# Mutating an antibody Fv against a DUF255 protein

The target is a DUF255 domain-containing protein from Bacteroidota.

Target sequence: MKNTSYNFIFAVWLIGSLISVQTVQAALKTDPIKKVKSTKINFIENSWTAALKKARTEHKYIFVDAYASWCGPCKQLKNTTFNDKEAAAFFNKNFVNLSIDMEKGEGVNLADQWGVQEYPTLMIFDSSGKKVLTSTGFLQPQDLIKFGQQALKKSKS

Starting Fv, numbered sequentially along each chain: VH: EVQLQQSGAELVKPGASVKLSCKASGYTFTDDYIHWVKQRPGRGLEWIGRIYTEDGVAKYNLKFKSKATLTVDKPSSTAYMQLSSLTSEDSAVYYCARANYDDDKWAEYWGQGTTLTVSS VL: QAVVTQESALTTSPGETVTLTCRSSTGASLEGAGVNWVQEKPRHLFTGLIGGTSNRFPGVPARFSGSLIGNKAALTITGAQTEDEAIYFCALKTARYVVFGGGTKLTVL

Co-folded model of the target and the binder:
Amino acid sequence: MKNTSYNFIFAVWLIGSLISVQTVQAALKTDPIKKVKSTKINFIENSWTAALKKARTEHKYIFVDAYASWCGPCKQLKNTTFNDKEAAAFFNKNFVNLSIDMEKGEGVNLADQWGVQEYPTLMIFDSSGKKVLTSTGFLQPQDLIKFGQQALKKSKS
Amino acid sequence: EVQLQQSGAELVKPGASVKLSCKASGYTFTDDYIHWVKQRPGRGLEWIGRIYTEDGVAKYNLKFKSKATLTVDKPSSTAYMQLSSLTSEDSAVYYCARANYDDDKWAEYWGQGTTLTVSS
Amino acid sequence: QAVVTQESALTTSPGETVTLTCRSSTGASLEGAGVNWVQEKPRHLFTGLIGGTSNRFPGVPARFSGSLIGNKAALTITGAQTEDEAIYFCALKTARYVVFGGGTKLTVL
Repeated sequence: MKNTSYNFIFAVWLIGSLISVQTVQAALKTDPIKKVKSTKINFIENSWTAALKKARTEHKYIFVDAYASWCGPCKQLKNTTFNDKEAAAFFNKNFVNLSIDMEKGEGVNLADQWGVQEYPTLMIFDSSGKKVLTSTGFLQPQDLIKFGQQALKKSKS
Repeated sequence: EVQLQQSGAELVKPGASVKLSCKASGYTFTDDYIHWVKQRPGRGLEWIGRIYTEDGVAKYNLKFKSKATLTVDKPSSTAYMQLSSLTSEDSAVYYCARANYDDDKWAEYWGQGTTLTVSS
Repeated sequence: QAVVTQESALTTSPGETVTLTCRSSTGASLEGAGVNWVQEKPRHLFTGLIGGTSNRFPGVPARFSGSLIGNKAALTITGAQTEDEAIYFCALKTARYVVFGGGTKLTVL
């Protein structure tokens, strides 16, 4: 039986085309390297359900940026603190991060449920969706890291 | 130029419902909020609620949550407010006002108002 | 629910500087909220003046300025003109609602 594998196009002839197999197999790798790193906090956008599901699967707490698009301090967080390398490394490692607009979609009802009265409201929930910690207003990167660290300390008690 | 044209005056009986309209022109009726405001003599202005025109999701003043229903019709660039179970307390001038989605400035442009009279 | 209060009436003269105030009734800071100022002229003519506490809408004369410190927002008219005679409302925009002050009637004599 000749055979060369049929999984590639035509290498039957050549060489058993061992080389072509290798080339094709390299091309089917899934997503490429993930060395692209984050110099910013990676947020799930506008889906509490997706954040909860990921938090349960990964056994992580959830960090929430509850904002409005018209809120100046909210824009400042998005343009400065959330782009800080140290804050990004800390939050991307330890939390599922959710950014959610409280003025549209499901955010309108969630703002009521969470008691959000001003923007930004930064919150941390456990993996079951229970609120652990809240802070209102702008935070600089080091204060945001302290906020996250404080929530993780509560998880040990 | 931005204009908000409101529907004409209404005279209605107690217990009825009415649907007020606010037609926008001079801009693209997307990604903005339409606010609704009640004015009675001696009572100042009361915010009823607002609706986001892109998704049609409304936010209400709790006082008006069972009274008012806000909707939009994007093809006609028109926002609506339905008022139900009318009483004499609902007699007022009602305004619509526009705010941009991304702007912390709101109420730059107002409609001319619709006078509602509830009379037995 | 927050309540804001305004002077019921103020009188000024052409060329004078006048300041209208908008205060939290509970003493709470207004700095986390957006404060807007709206002018009502006769026959229900409403126009926005100031949004986001201090930002003039396009076409609003430079004599109008807004400020906020703590629990007090202010609308200042520097060099009032006779056409500035109107009712001025402040509006506090929060995450949950918009609250209007009672309005200040400004008379310019």

Every structure and effect described here is a model's prediction, untested by experiment.

## CDR-H2, CDR-H3 and CDR-L3

What is your verdict on heavy-chain K59->Y + D102->T: tighter, looser or the same predicted binding?

Result: Much looser. K59 forms a salt bridge with target E103 and lies against target V108, while D102 only grazes the target. The mutant cannot be placed reliably. Tyrosine gives up the charge pairing, a plausible cause, but either mutation could be responsible.

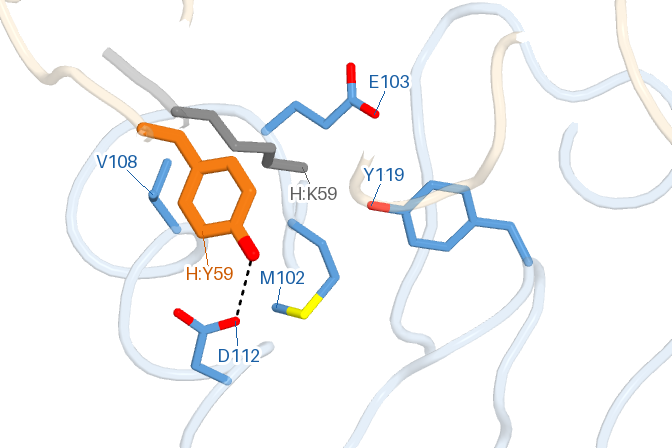
Heavy-chain K59->Y near target E103, V108 and D112, with the old side chain gray, the new one orange and target residues blue. These views use one predicted model apiece and draw its polar contacts as dashes; the description keeps to bonds found in a majority of the models.

What is light-chain A95->M predicted to do to the interaction?

Result: It loosens it greatly. This CDR-L3 alanine nestles against the target loop from V116 to Y119. With methionine, no dependable binding geometry emerges, suggesting that the space is too tight for a long side chain.

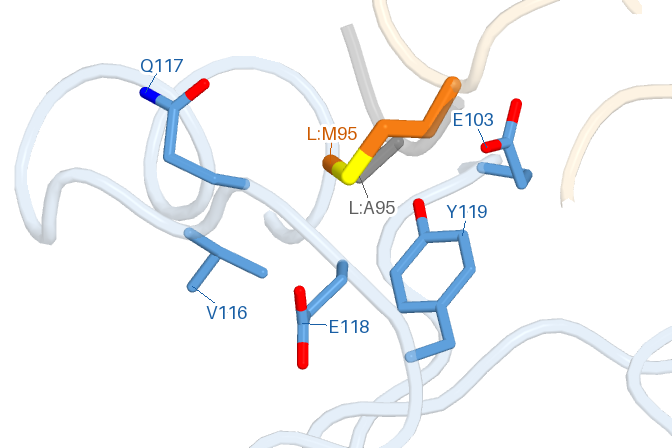
Light-chain A95->M beside target V116, Q117, E118 and Y119.

Say we engineer heavy-chain V57->Y into the binder. Is there a gain, a loss or no real change in predicted binding?

Result: A loss. Valine in CDR-H2 makes a compact hydrophobic contact with target V108. Tyrosine keeps it and also reaches target G105, so the contacts alone do not explain the decline. Touching more of the target need not help.

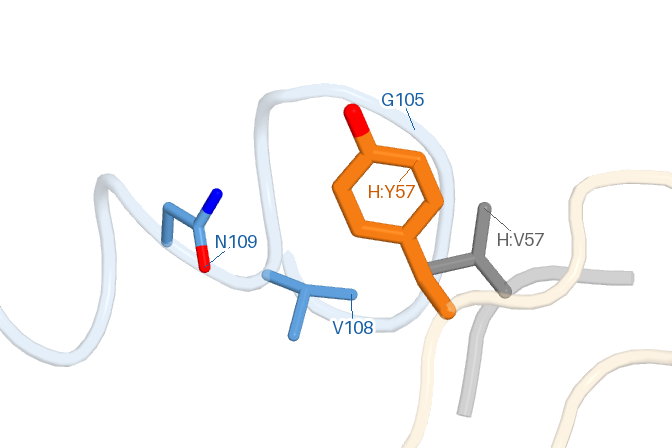
Heavy-chain V57->Y with target G105, V108 and N109.

Which label fits the predicted effect of light-chain K93->R: beneficial, detrimental or neutral?

Result: Beneficial, and this mutant becomes the incumbent. Both side chains rest on target W70, but arginine's flat guanidinium group may suit the indole ring better. Elsewhere, heavy-chain K59 gains a hydrogen bond to the target M102 backbone and packing against E103, while heavy-chain Y101 leaves target K104.

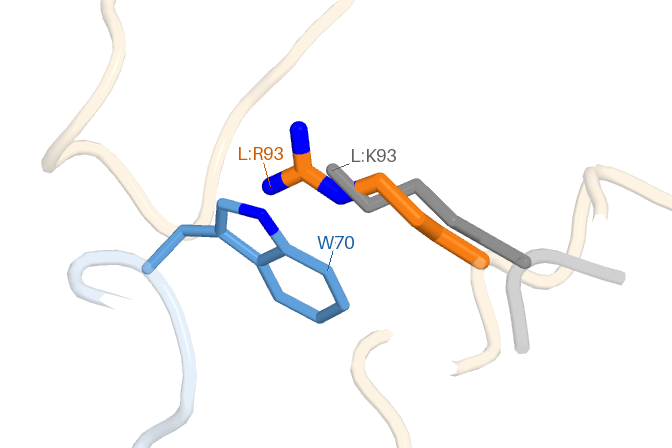
Light-chain K93->R next to target W70.

Is predicted binding tighter, looser or the same with heavy-chain Y52->F + Y101->S?

Result: About the same, so the incumbent stays. Phenylalanine lies against target K104 as Y52 did, suggesting that the hydroxyl is dispensable. Serine loses Y101's packing on target S69 but keeps the backbone hydrogen bond to it. Heavy-chain D102 gains a bond to S69, while light-chain R96 loses a salt bridge with target D112, so gains and losses may cancel.

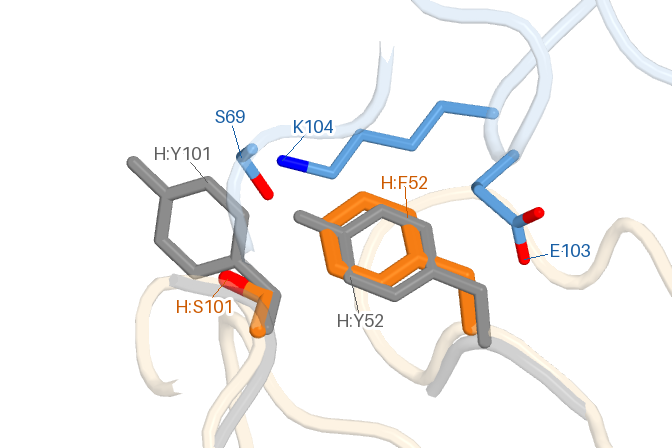
Heavy-chain Y52->F + Y101->S with target S69, E103 and K104.

How should heavy-chain A107->S + light-chain R96->Q affect the modelled interaction?

Result: They tighten it, and both enter the incumbent. Heavy-chain residue 107 has no lasting target contact in either form. Glutamine keeps R96's hydrogen bond to the target V116 backbone, but gives up the salt bridge with D112 and the packing on Q117. The binder shifts: heavy-chain K59 now pairs with target D112, and heavy-chain Y101 meets target W70. The new fit may explain the gain, though neither mutation is tested alone.

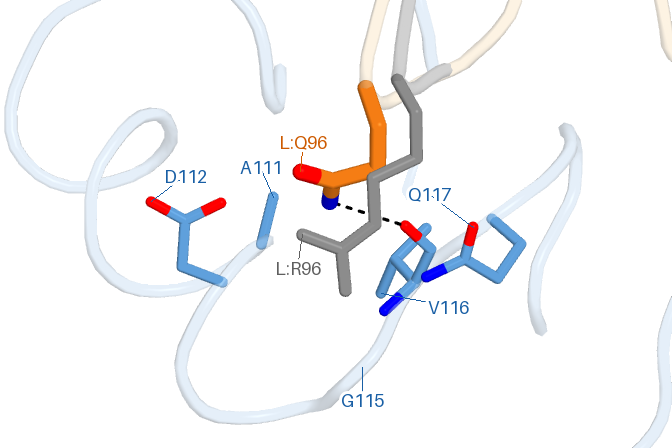
Light-chain R96->Q among target A111, D112, V116 and Q117.

## The light-chain loops and their heavy-chain neighbors

Suppose we introduce heavy-chain W106->E + light-chain A33->Y. Do you expect a gain, a loss or no real change?

Result: A predicted gain, and the incumbent takes both. Glutamate largely gives up W106's contact with target W70. In CDR-L1, A33 only brushed W70, whereas the larger tyrosine lies against target E118. Light-chain Q96 adds a hydrogen bond to the target A111 backbone, and heavy-chain R50 loses its salt bridge with target E103. The tyrosine's new surface is an appealing explanation, but credit belongs to the pair.

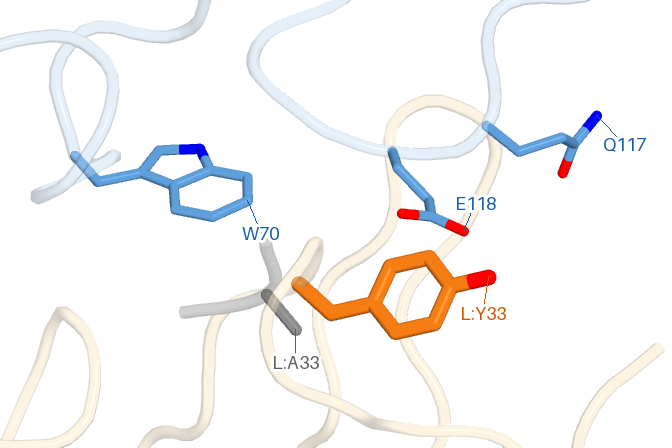
Light-chain A33->Y with target W70, Q117 and E118.

Would you call light-chain G52->Y + A95->G beneficial, detrimental or neutral for predicted binding?

Result: Strongly detrimental. In CDR-L2, G52 scarcely reaches target W70, while tyrosine spreads over W70 to P73. Glycine at 95 keeps a backbone hydrogen bond with target Q117 but loses alanine's packing on V116, Q117 and Y119. Light-chain G32 and Q96 also lose their bonds to the target Y119 and A111 backbones. Together with the methionine mutant, this suggests that alanine is the size that fits, although the new tyrosine may share the blame.

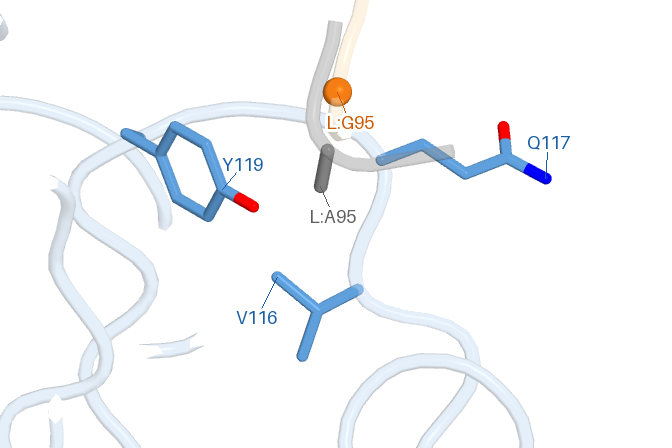
Light-chain A95->G beside target V116, Q117 and Y119.

What is the verdict on heavy-chain R50->K + A58->N: tighter, looser or the same in the model?

Result: Much looser. R50 lies against target E103, and A58 just brushes target V108. Neither replacement holds a contact. Heavy-chain Y33 and D55 lose their hydrogen bonds to the target E103 and G105 backbones, and heavy-chain Y52 moves from target K104 to V108. Keeping a positive charge at 50 does not preserve the arrangement in this pair.

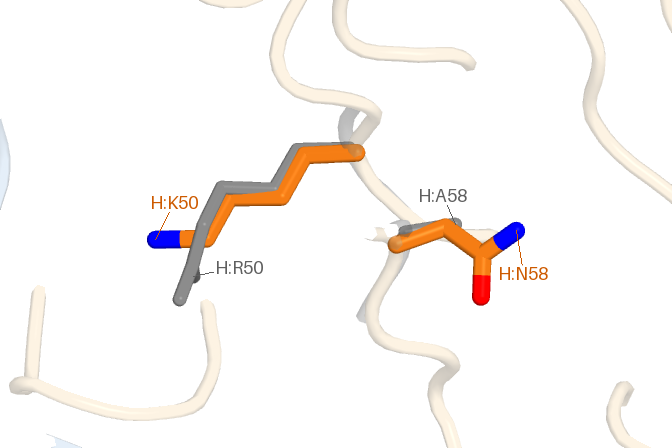
Heavy-chain R50->K + A58->N, with the old binder laid onto the new pose and no target residue close enough to draw.

What do heavy-chain D55->E + light-chain Y33->R do to the predicted interaction?

Result: They loosen it greatly. D55 hydrogen-bonds to the target G105 backbone, and Y33 rests on target E118. The mutant finds no trustworthy placement. Glutamate may overshoot the bond, or arginine may poorly replace the ring despite the acidic neighbor; the pair cannot tell us which.

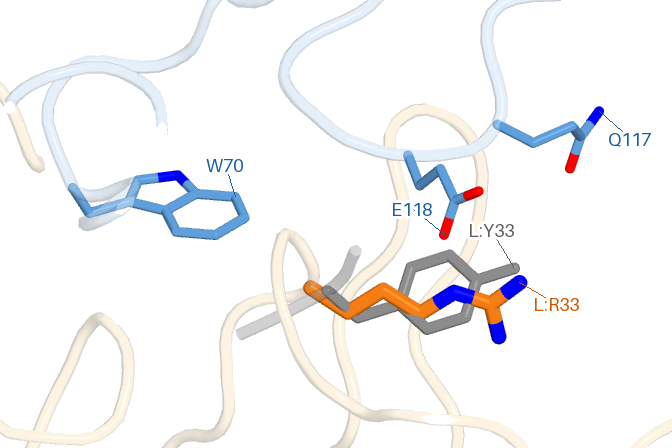
Light-chain Y33->R near target W70, Q117 and E118.

## The heavy-chain loops and CDR-L3

Say we make heavy-chain Y101->F. Does the model show a gain, a loss or no real change?

Result: No real change, and the incumbent keeps tyrosine. Either ring lies against target S69 and W70, so the hydroxyl appears to add little.

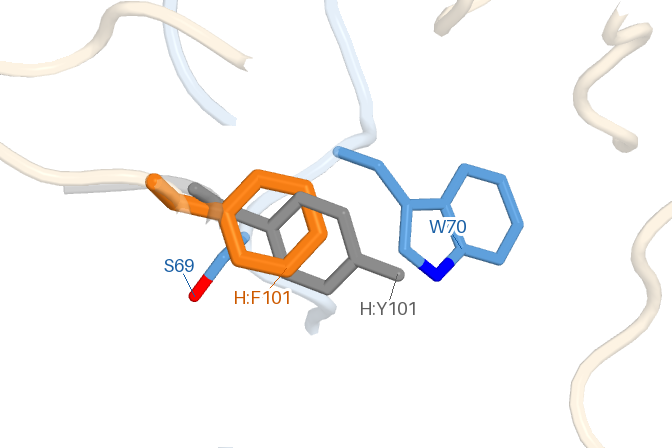
Heavy-chain Y101->F against target S69 and W70.

Which label suits the computed effect of heavy-chain K59->E + D104->Q: beneficial, detrimental or neutral?

Result: Strongly detrimental. In the incumbent, K59 leans on target V108 and D104 has no persistent contact. The mutant has no reliable bound arrangement. Glutamate could be repelled by nearby target D112. Both replacements of K59 remove its positive charge and fare badly, though each comes with another mutation.

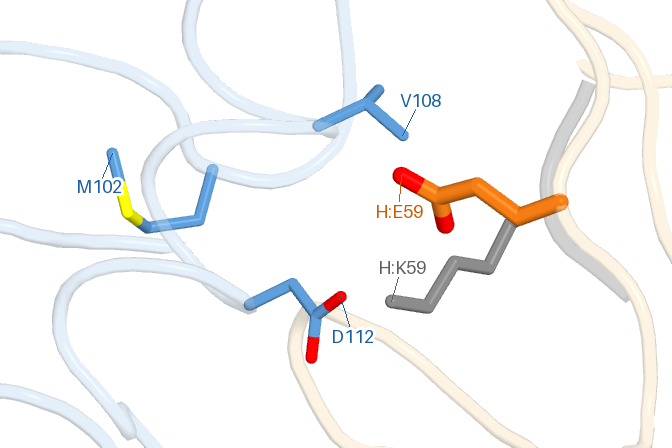
Heavy-chain K59->E near target M102, V108 and D112, with the mutant laid onto the earlier design's pose.

Do heavy-chain D31->E + E106->Q leave predicted binding tighter, looser or the same?

Result: About the same, and neither is kept. D31 only skims target K104, and glutamate makes no regular contact. Residue 106 swaps a glancing touch on target W70 for one on K75. Both positions seem peripheral, and a negative charge at 106 looks unnecessary.

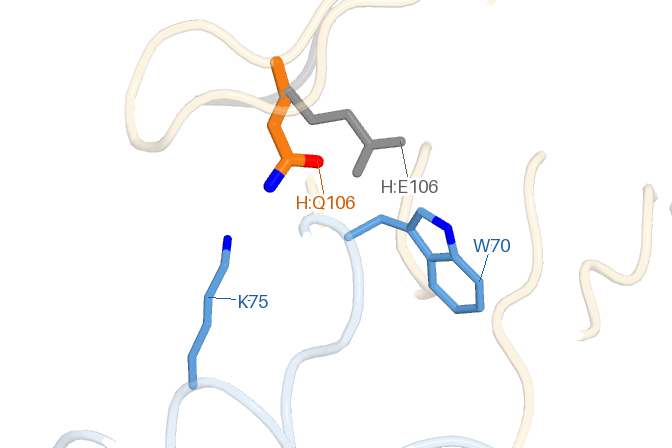
Heavy-chain E106->Q near target W70 and K75.

What happens to the modelled interaction with heavy-chain Y33->Q + light-chain T94->N?

Result: It loosens greatly. This CDR-H1 tyrosine both covers target E103 and hydrogen-bonds to its backbone, whereas glutamine hardly reaches it. T94 lightly touches target W70, E103, Q117 and Y119, while asparagine settles on Q117. Heavy-chain R50, Y52 and D55 also lose their contacts with target E103 to G105. The ring may anchor that whole patch, but its loss is not isolated.

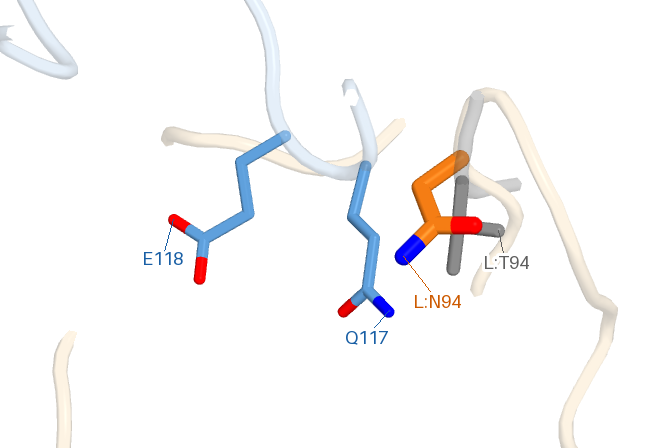
Light-chain T94->N beside target Q117 and E118.

Suppose we build in heavy-chain R50->Y + light-chain T94->H. Is the prediction a gain, a loss or no real change?

Result: A loss. Tyrosine keeps R50's packing on target E103 and adds a hydrogen bond to its backbone. Histidine replaces T94's light touches with a bond to the target Q117 backbone. However, neighboring light-chain A95 loses its own bond to Q117 and its packing on V116 and Y119. The new bonds may come at the cost of a better fit.

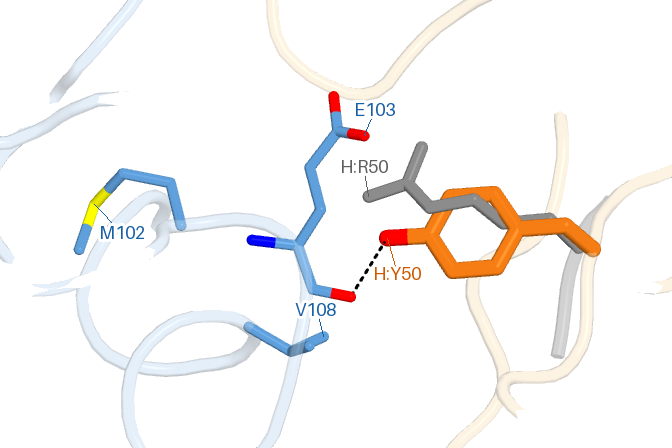
Heavy-chain R50->Y with target M102, E103 and V108.

Are heavy-chain Y101->H + light-chain T94->L predicted to be beneficial, detrimental or neutral?

Result: Strongly detrimental. Residue 101 trades packing on target S69 and W70 for a backbone hydrogen bond to S69, and leucine only grazes target E103 and Q117. Heavy-chain R50 leaves target E103, and light-chain Q96 loses its bond to target A111. Position 101 tolerated other replacements, whereas every mutant that replaces T94 fares worse, so suspicion falls on leucine, without proof.

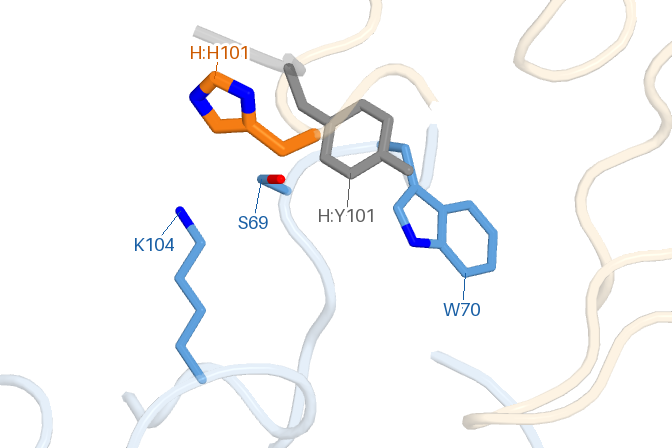
Heavy-chain Y101->H near target S69, W70 and K104.

## The whole interface

The best design carries heavy-chain W106->E + A107->S and light-chain A33->Y + K93->R + R96->Q. It is predicted to bind far better than the start, with a confidently modelled interface.

Final sequence: VH: EVQLQQSGAELVKPGASVKLSCKASGYTFTDDYIHWVKQRPGRGLEWIGRIYTEDGVAKYNLKFKSKATLTVDKPSSTAYMQLSSLTSEDSAVYYCARANYDDDKESEYWGQGTTLTVSS VL: QAVVTQESALTTSPGETVTLTCRSSTGASLEGYGVNWVQEKPRHLFTGLIGGTSNRFPGVPARFSGSLIGNKAALTITGAQTEDEAIYFCALRTAQYVVFGGGTKLTVL

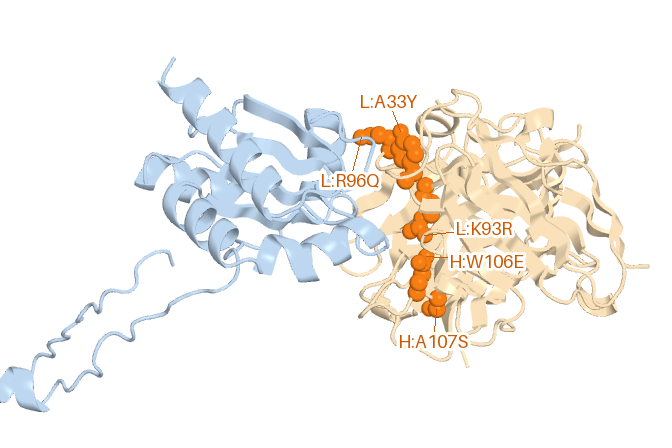
The final complex, with the target pale blue, the binder pale orange and side chains that differ from the start as orange spheres.

Along target E103 to V108, the predictions favor keeping the original heavy-chain residues. Y33 and R50 lie against target E103, an aromatic ring at 52 meets K104, and short D55 bonds to the G105 backbone. Compact V57 and positively charged K59 rest on target V108.

Around target W70, they favor arginine over lysine at light-chain 93, the only gain traced to a single mutation. Heavy-chain 101 accepts tyrosine or phenylalanine against target S69 and W70, and heavy-chain 106 need not be aromatic.

From target A111 to Y119, they favor a close light-chain fit to the backbone. G32 bonds to target Y119, small A95 sits against the loop and bonds to Q117, and Q96 bonds to A111 and V116. Tyrosine at light-chain 33 covers target E118. The support for Q96 and this tyrosine comes from paired mutations.

The predictions argue against methionine at light-chain 95 and tyrosine at heavy-chain 57. On the weaker evidence of pairs, they also discourage glycine at light-chain 95 and replacing light-chain T94 or heavy-chain Y33, R50, D55 or K59. Above all, they disfavor new contacts that come at the expense of the existing hold on the target's loops.